How do you get a grip on a surface that offers mostly polar and charged side chains? That was the problem posed by this site on a DUF4440 domain-containing protein. The site was largely helical, with a tyrosine and a tryptophan toward one end, two arginines toward the other, and aspartate, histidine, glutamine, lysine and asparagine in between. Water suits most of these groups well, and a binder has to compensate them for any water it displaces.

Here was the target: MAEAVLDALAASDVERLEALALSETEFRTVVWPELQSSRPERGLPFEYAWGDLHQKSNNALRRLIAGEAGRRYHLLAVEFDGESTAYDTYTVHRESRLSVRGDDGAELQLRLFGSVLERDGEFKLFSYVVD

And here was the starting minibinder, 66 residues long: SDEEAERIHEEMLQRNIADFVEMVQDAKRRGIEPPELEASPKDPPMSREMYRRARAILEELDRAAS

Co-folded model of the target and the binder:
Amino acid sequence: MAEAVLDALAASDVERLEALALSETEFRTVVWPELQSSRPERGLPFEYAWGDLHQKSNNALRRLIAGEAGRRYHLLAVEFDGESTAYDTYTVHRESRLSVRGDDGAELQLRLFGSVLERDGEFKLFSYVVD
Amino acid sequence: SDEEAERIHEEMLQRNIADFVEMVQDAKRRGIEPPELEASPKDPPMSREMYRRARAILEELDRAAS
Repeated sequence: MAEAVLDALAASDVERLEALALSETEFRTVVWPELQSSRPERGLPFEYAWGDLHQKSNNALRRLIAGEAGRRYHLLAVEFDGESTAYDTYTVHRESRLSVRGDDGAELQLRLFGSVLERDGEFKLFSYVVD
Repeated sequence: SDEEAERIHEEMLQRNIADFVEMVQDAKRRGIEPPELEASPKDPPMSREMYRRARAILEELDRAAS
């Protein structure tokens, strides 16, 4: 997951970056049904929850592109400083921190995106909002 | 209730608008190209309304600065 984000940033591939985050279909059919926001007693329509997540993620992605597009990093490690939450069909890993080496050889740590969703060995970004 | 859901929606929208407006203003202060103010065809309805309101706010800020 993290290497795919870095590769897309280096290529300035906005469409690829968008594709690495949850789609509306994935959120509607896989993710939201297990979230507390989907409980009928909450009374929150799906469209409001998705609209909010999608727009927050887009805003964060635009910031990421503005700050990092075209830069090339070599990924050294990914760590999750936050708690992981296991749902029935997926797990969410929080507070990602990337250890990278830049083109000048400098090593640094970056926070480029939000929680990572893991399902059946596949990974998606929950959103680009840094947690 | 429907009223509570609409209040939550308006709060979400206002927060997204403020976040986007700040991002545009930060880009201008740093001299980099700000993000586009248009929703894509696949964006949900909240996105289109967010961009419309953000554009109006940014236009007002530009007038106040002139």

Nothing was measured in a lab: every structure and every outcome was a computed prediction.

The binder met the site with two helices and the loop between them. Each candidate was a single swap made on the running best, and only an improvement was carried forward.

We began with D43N, in the binder's loop, where the aspartate hydrogen-bonded to target H54. The predicted interface was far worse than that of the running best, which was still the starting design. No reliable pose emerged, so there were no new contacts to read. Asparagine has nearly the shape of aspartate, which suggested that the negative charge, or the second accepting oxygen, mattered here.

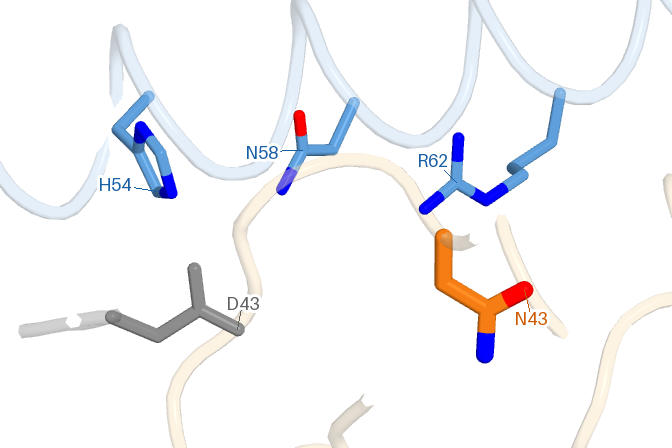
D43N is laid onto the earlier design's pose, with the old side chain gray, the new one orange, and target H54, N58 and R62 blue. Only one of the repeated predictions is pictured each time, with dashes for its possible hydrogen bonds; a bond that most other predictions lack is treated as absent in the text.

Next came N16T, on the binder's first helix. The asparagine hydrogen-bonded to target D52 and the backbone of target K56, and rested against target Q55. After this swap, the target was expected to be bound far more weakly than by the running best. The binder could not be placed with confidence. Threonine, shorter and branched, probably could not reach both hydrogen-bond partners.

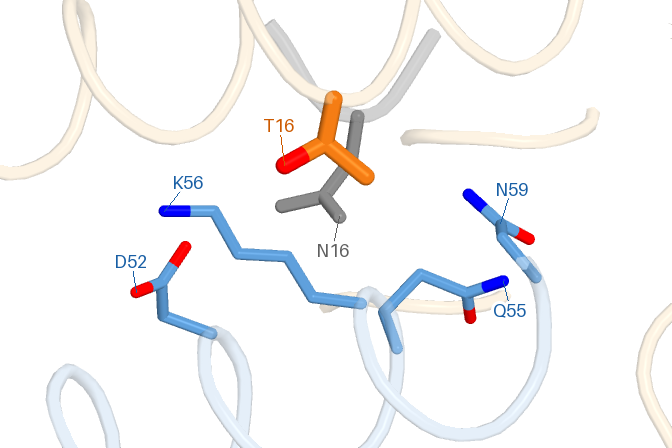
N16T is shown with target D52, Q55, K56 and N59.

N16D changed the same asparagine, the link between target D52 and K56. This swap was predicted to strongly disfavor binding, and again the pose was uncertain. Aspartate kept the length but gave up the amide's hydrogen-bond donor, and it presumably put a negative charge beside that of target D52.

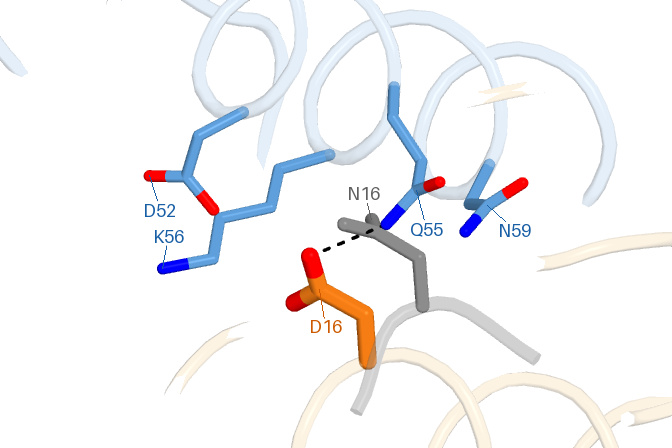
N16D is shown with target D52, Q55, K56 and N59.

On the binder's second helix, S47Q replaced a serine that hydrogen-bonded to target Q55. The modelled interface came out worse than that of the running best. The glutamine lay against target H54 and Q55 without making the serine's bond. New hydrogen bonds appeared elsewhere, but binder N16 lost its bond to the target K56 backbone, and binder M12 and P44 each lost some packing. The longer side chain seemed to have shifted the whole fit.

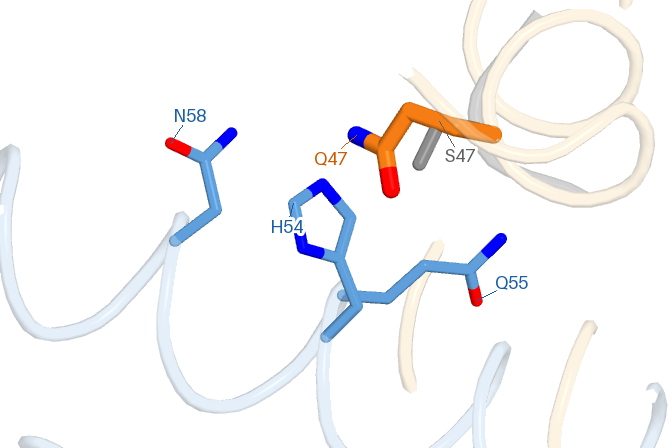
S47Q appears beside target H54, Q55 and N58.

Next door, M46F replaced a methionine that lay over target G51 and D52. With this swap, the target was predicted to be bound better than by the running best, so F46 was carried forward. The ring kept both contacts and added target Q55, which binder Y51 now also leaned on, although binder E6 and P44 gave up some packing. A glycine leaves an open patch on a helix, and a flat, rigid ring plausibly covered it better than a flexible chain had.

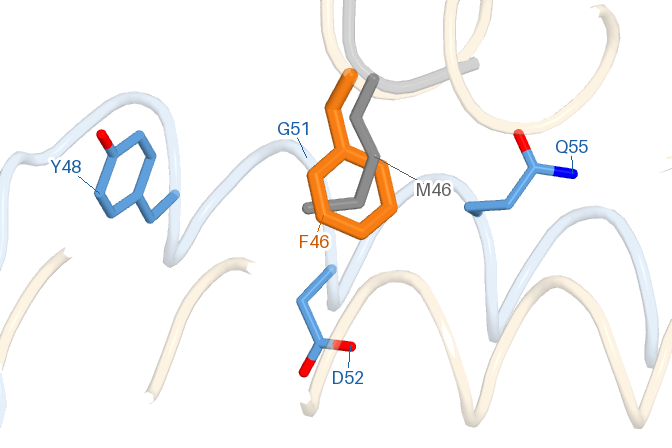
M46F appears beside target Y48, G51, D52 and Q55.

On that background, N16H returned to the asparagine that engaged target D52, Q55 and K56. The swap was computed to weigh heavily against binding, and it gave no trustworthy pose. Histidine can both donate and accept hydrogen bonds, so the likely trouble was the bulk and geometry of its ring.

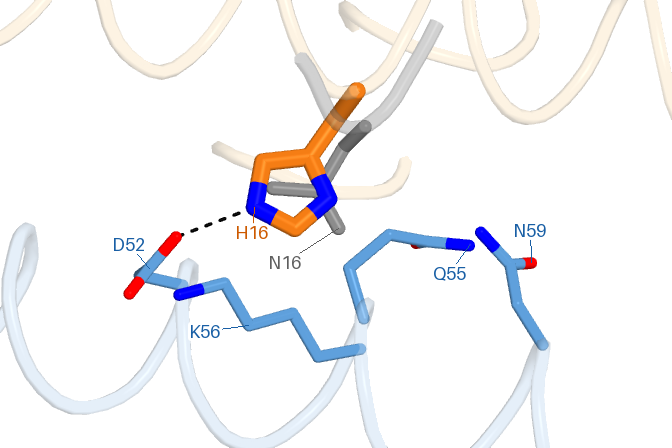
N16H is drawn with target D52, Q55, K56 and N59.

H9F, earlier in the binder's first helix, exchanged a histidine that sat against target Y48. The predicted interface was worse than that of the running best. Phenylalanine still met that tyrosine, and binder M12 reached target L44, but the hydrogen bond from binder E6 to target Y48 disappeared. The nonpolar ring may have disturbed the polar arrangement around the tyrosine.

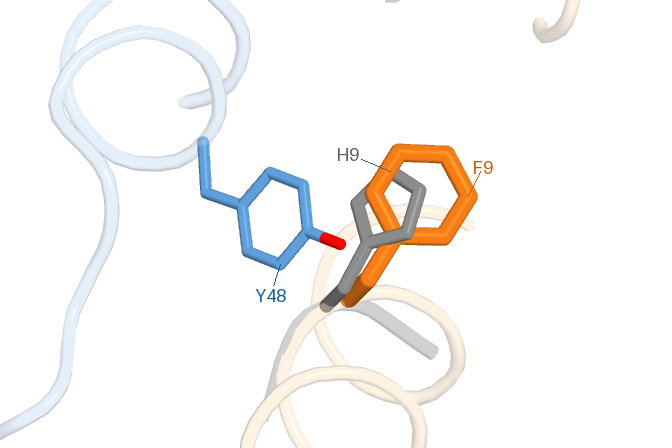
H9F is drawn with target Y48.

D43A took us back to the loop aspartate and its hydrogen bond to target H54. The target was expected to be held far less well than by the running best, and no dependable pose was found. Alanine's methyl group cannot make that bond, which again pointed to the carboxylate.

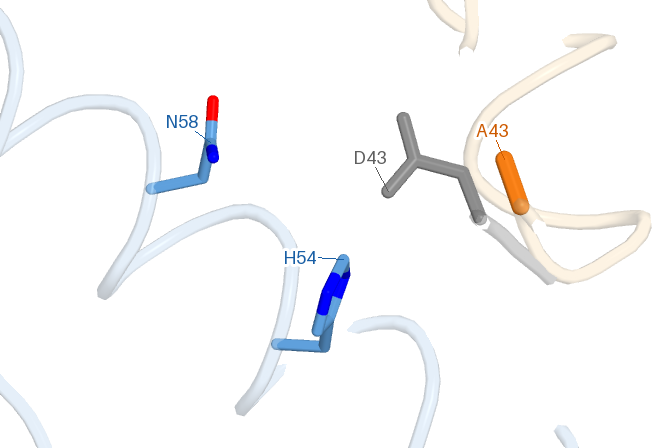
D43A is shown near target H54 and N58.

S47F put an aromatic ring in place of the serine that bonded to target Q55. In the prediction, this strongly disfavored binding, and the binder's placement was left in doubt. The swap removed the hydroxyl and probably added more bulk than the space could take.

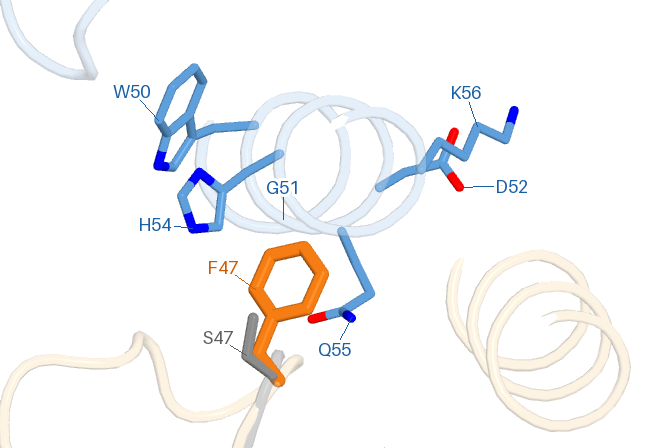
S47F is laid onto the earlier design's pose, among target W50, G51, D52, H54, Q55 and K56.

M12L, on the first helix, changed a methionine that touched target Y48 and D52. The computed interface fell below that of the running best. Leucine touched the same residues, and binder A5 met target P45, but binder E6 lost its hydrogen bond to target Y48, as it had with H9F. Perhaps the branched side chain seated this end of the helix differently.

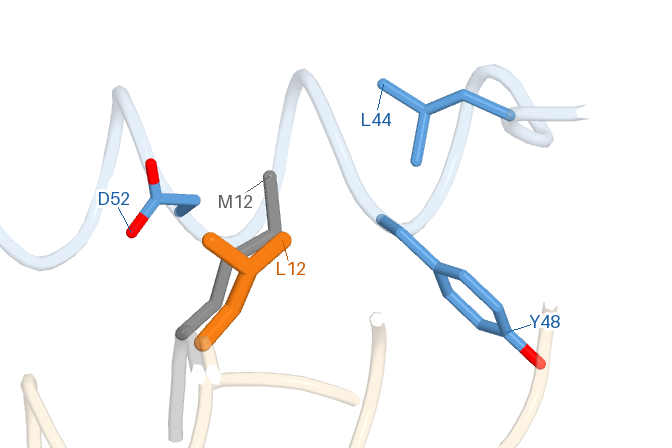
M12L is shown near target L44, Y48 and D52.

E36P lay in the binder's loop, at a glutamate whose backbone hydrogen-bonded to target R62. Following this swap, the target was predicted to be bound far better than by the running best, and P36 was carried forward alongside F46. The proline nestled against target R62, while both the backbone bond and a bond from binder Y51 to that arginine were lost. Those contacts alone hardly explained so large a gain. Proline may have stiffened the loop in a shape suited to binding.

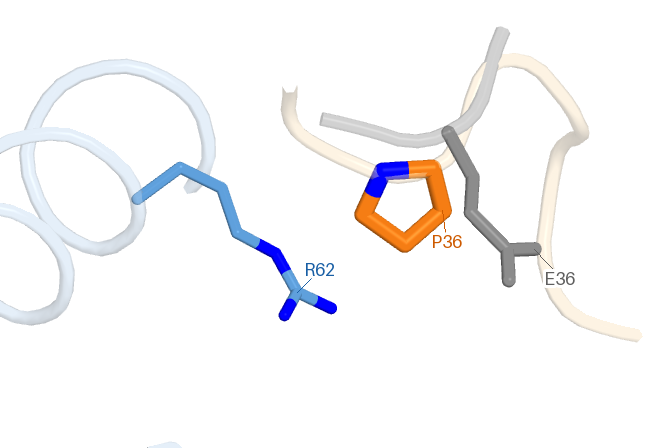
E36P appears with target R62.

P35R changed the neighboring loop proline, which also rested on target R62. This swap was modelled as strongly unfavorable to binding. The new arginine formed a salt bridge with target E18 and a backbone hydrogen bond to target R62, but it brought its positive charge close to that same arginine, and binder P36 traded its packing there for a backbone bond. Repulsion and a looser loop probably outweighed the added contacts.

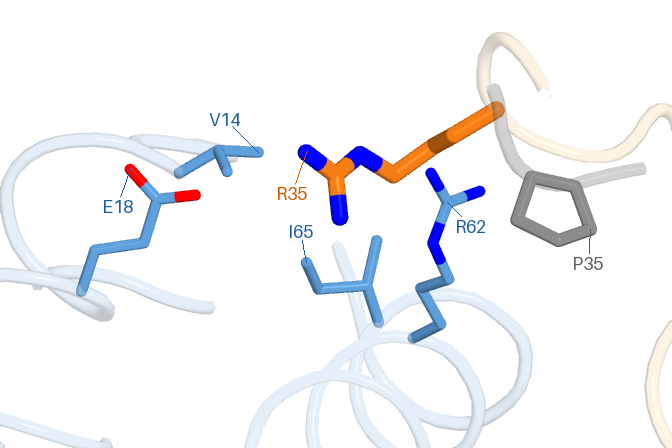
P35R appears with target V14, E18, R62 and I65.

S47V revisited the serine on the second helix, the partner of target Q55. Its predicted interface was far worse than that of the running best, with no clear pose. Valine is only modestly larger, but it is branched and has no hydroxyl. Taken with glutamine and phenylalanine, it suggested that this position needed to be both small and polar.

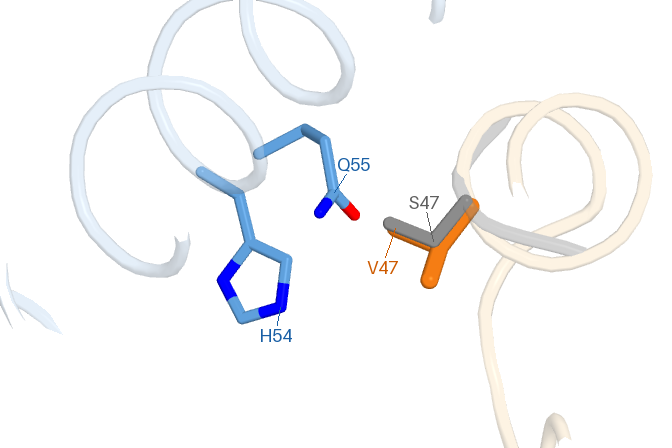
S47V is laid onto the earlier design's pose, beside target H54 and Q55.

M23F, late in the first helix, replaced a methionine that stretched across target N59, R62 and R63. The target was expected to be bound less well than by the running best. The ring kept both arginines and reached target A66 but left target N59, which picked up a backbone hydrogen bond from binder N16. A flexible chain may have followed this surface more closely than a ring could.

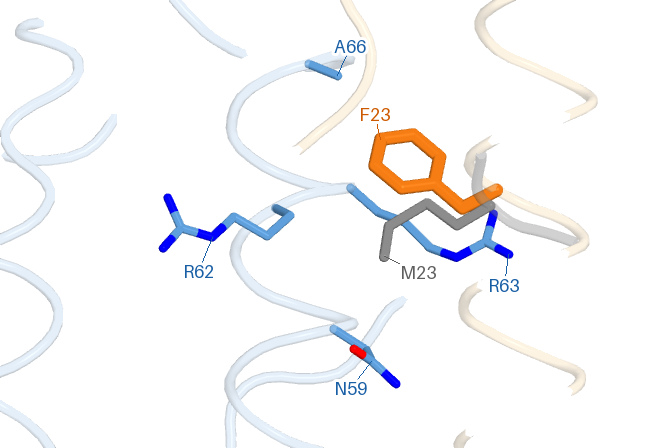
M23F is drawn with target N59, R62, R63 and A66.

D43T placed a hydroxyl-bearing side chain where the loop aspartate bonded to target H54. The swap was predicted to work strongly against binding. Threonine made no lasting contact with the target, binder F20 came away from target N59, and binder Y51 lost its hold on target Q55. The aspartate thus appeared to be an anchor that also steadied contacts beyond the loop.

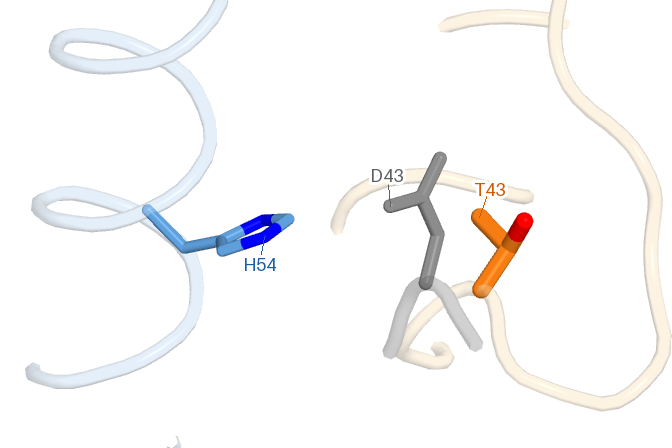
D43T is drawn with target H54.

D19E lengthened a first-helix aspartate that hydrogen-bonded to target N59 and held target R63 through both a salt bridge and a backbone hydrogen bond. The modelled interface was worse than that of the running best. Glutamate only grazed those two residues. The charge was unchanged, so the extra methylene had probably carried the carboxylate out of position.

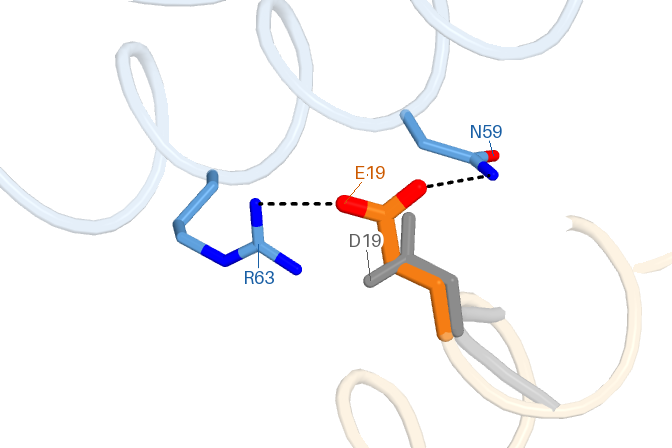
D19E is shown with target N59 and R63.

M23W went back to the methionine lying across target N59, R62 and R63. After this swap, the target was predicted to be bound far worse than by the running best. Tryptophan touched the same residues, and binder Y51 gained a bond to target R62. However, binder D19 lost its hydrogen bonds to target N59 and R63, and binder N16 lost its bond to the target K56 backbone. The larger ring had fared worse than phenylalanine, plausibly because it pushed the helix away from those partners.

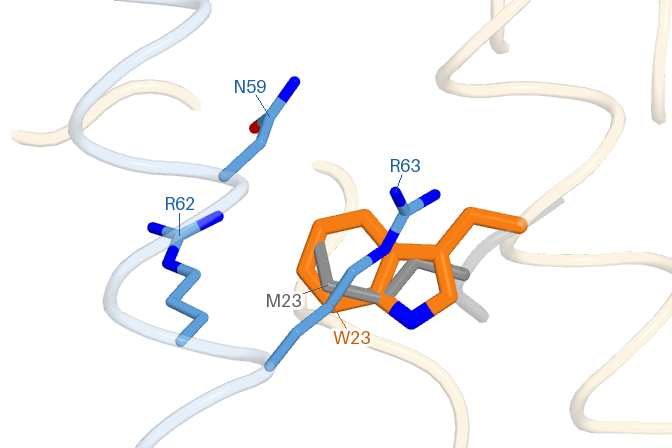
M23W is shown with target N59, R62 and R63.

The best design overall was therefore E36P/M46F, whose interface was predicted with confidence and came out far better than that of the start.

Its sequence was: SDEEAERIHEEMLQRNIADFVEMVQDAKRRGIEPPPLEASPKDPPFSREMYRRARAILEELDRAAS

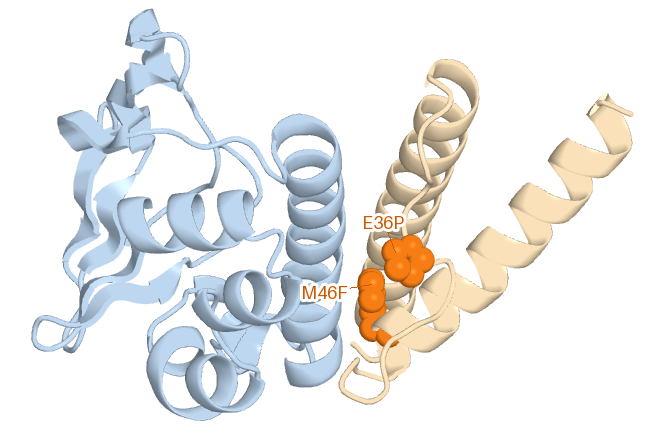
The whole final complex is shown with the target pale blue, the binder pale orange, and the side chains changed by E36P/M46F as orange spheres.

So what did this target want from a binder? The predictions favored short polar side chains with just the right reach: binder N16 between target D52 and the K56 backbone, binder D19 at target N59 and R63, binder D43 at target H54, and binder S47 at target Q55. Around these they favored packing matched to the local shape: a phenylalanine at binder position 46 over target G51, prolines at binder positions 35 and 36 against target R62, and a flexible methionine at binder position 23 along the target's arginines. At target Y48 they preferred binder H9 and M12, with the hydrogen bond from binder E6 intact.

They argued against changing the length or charge of those polar anchors, even conservatively, against bulk at binder position 47 or rings at binder position 23, and against an arginine beside target R62. On this polar surface, the predictions favored added packing only when the four anchors kept their hydrogen bonds.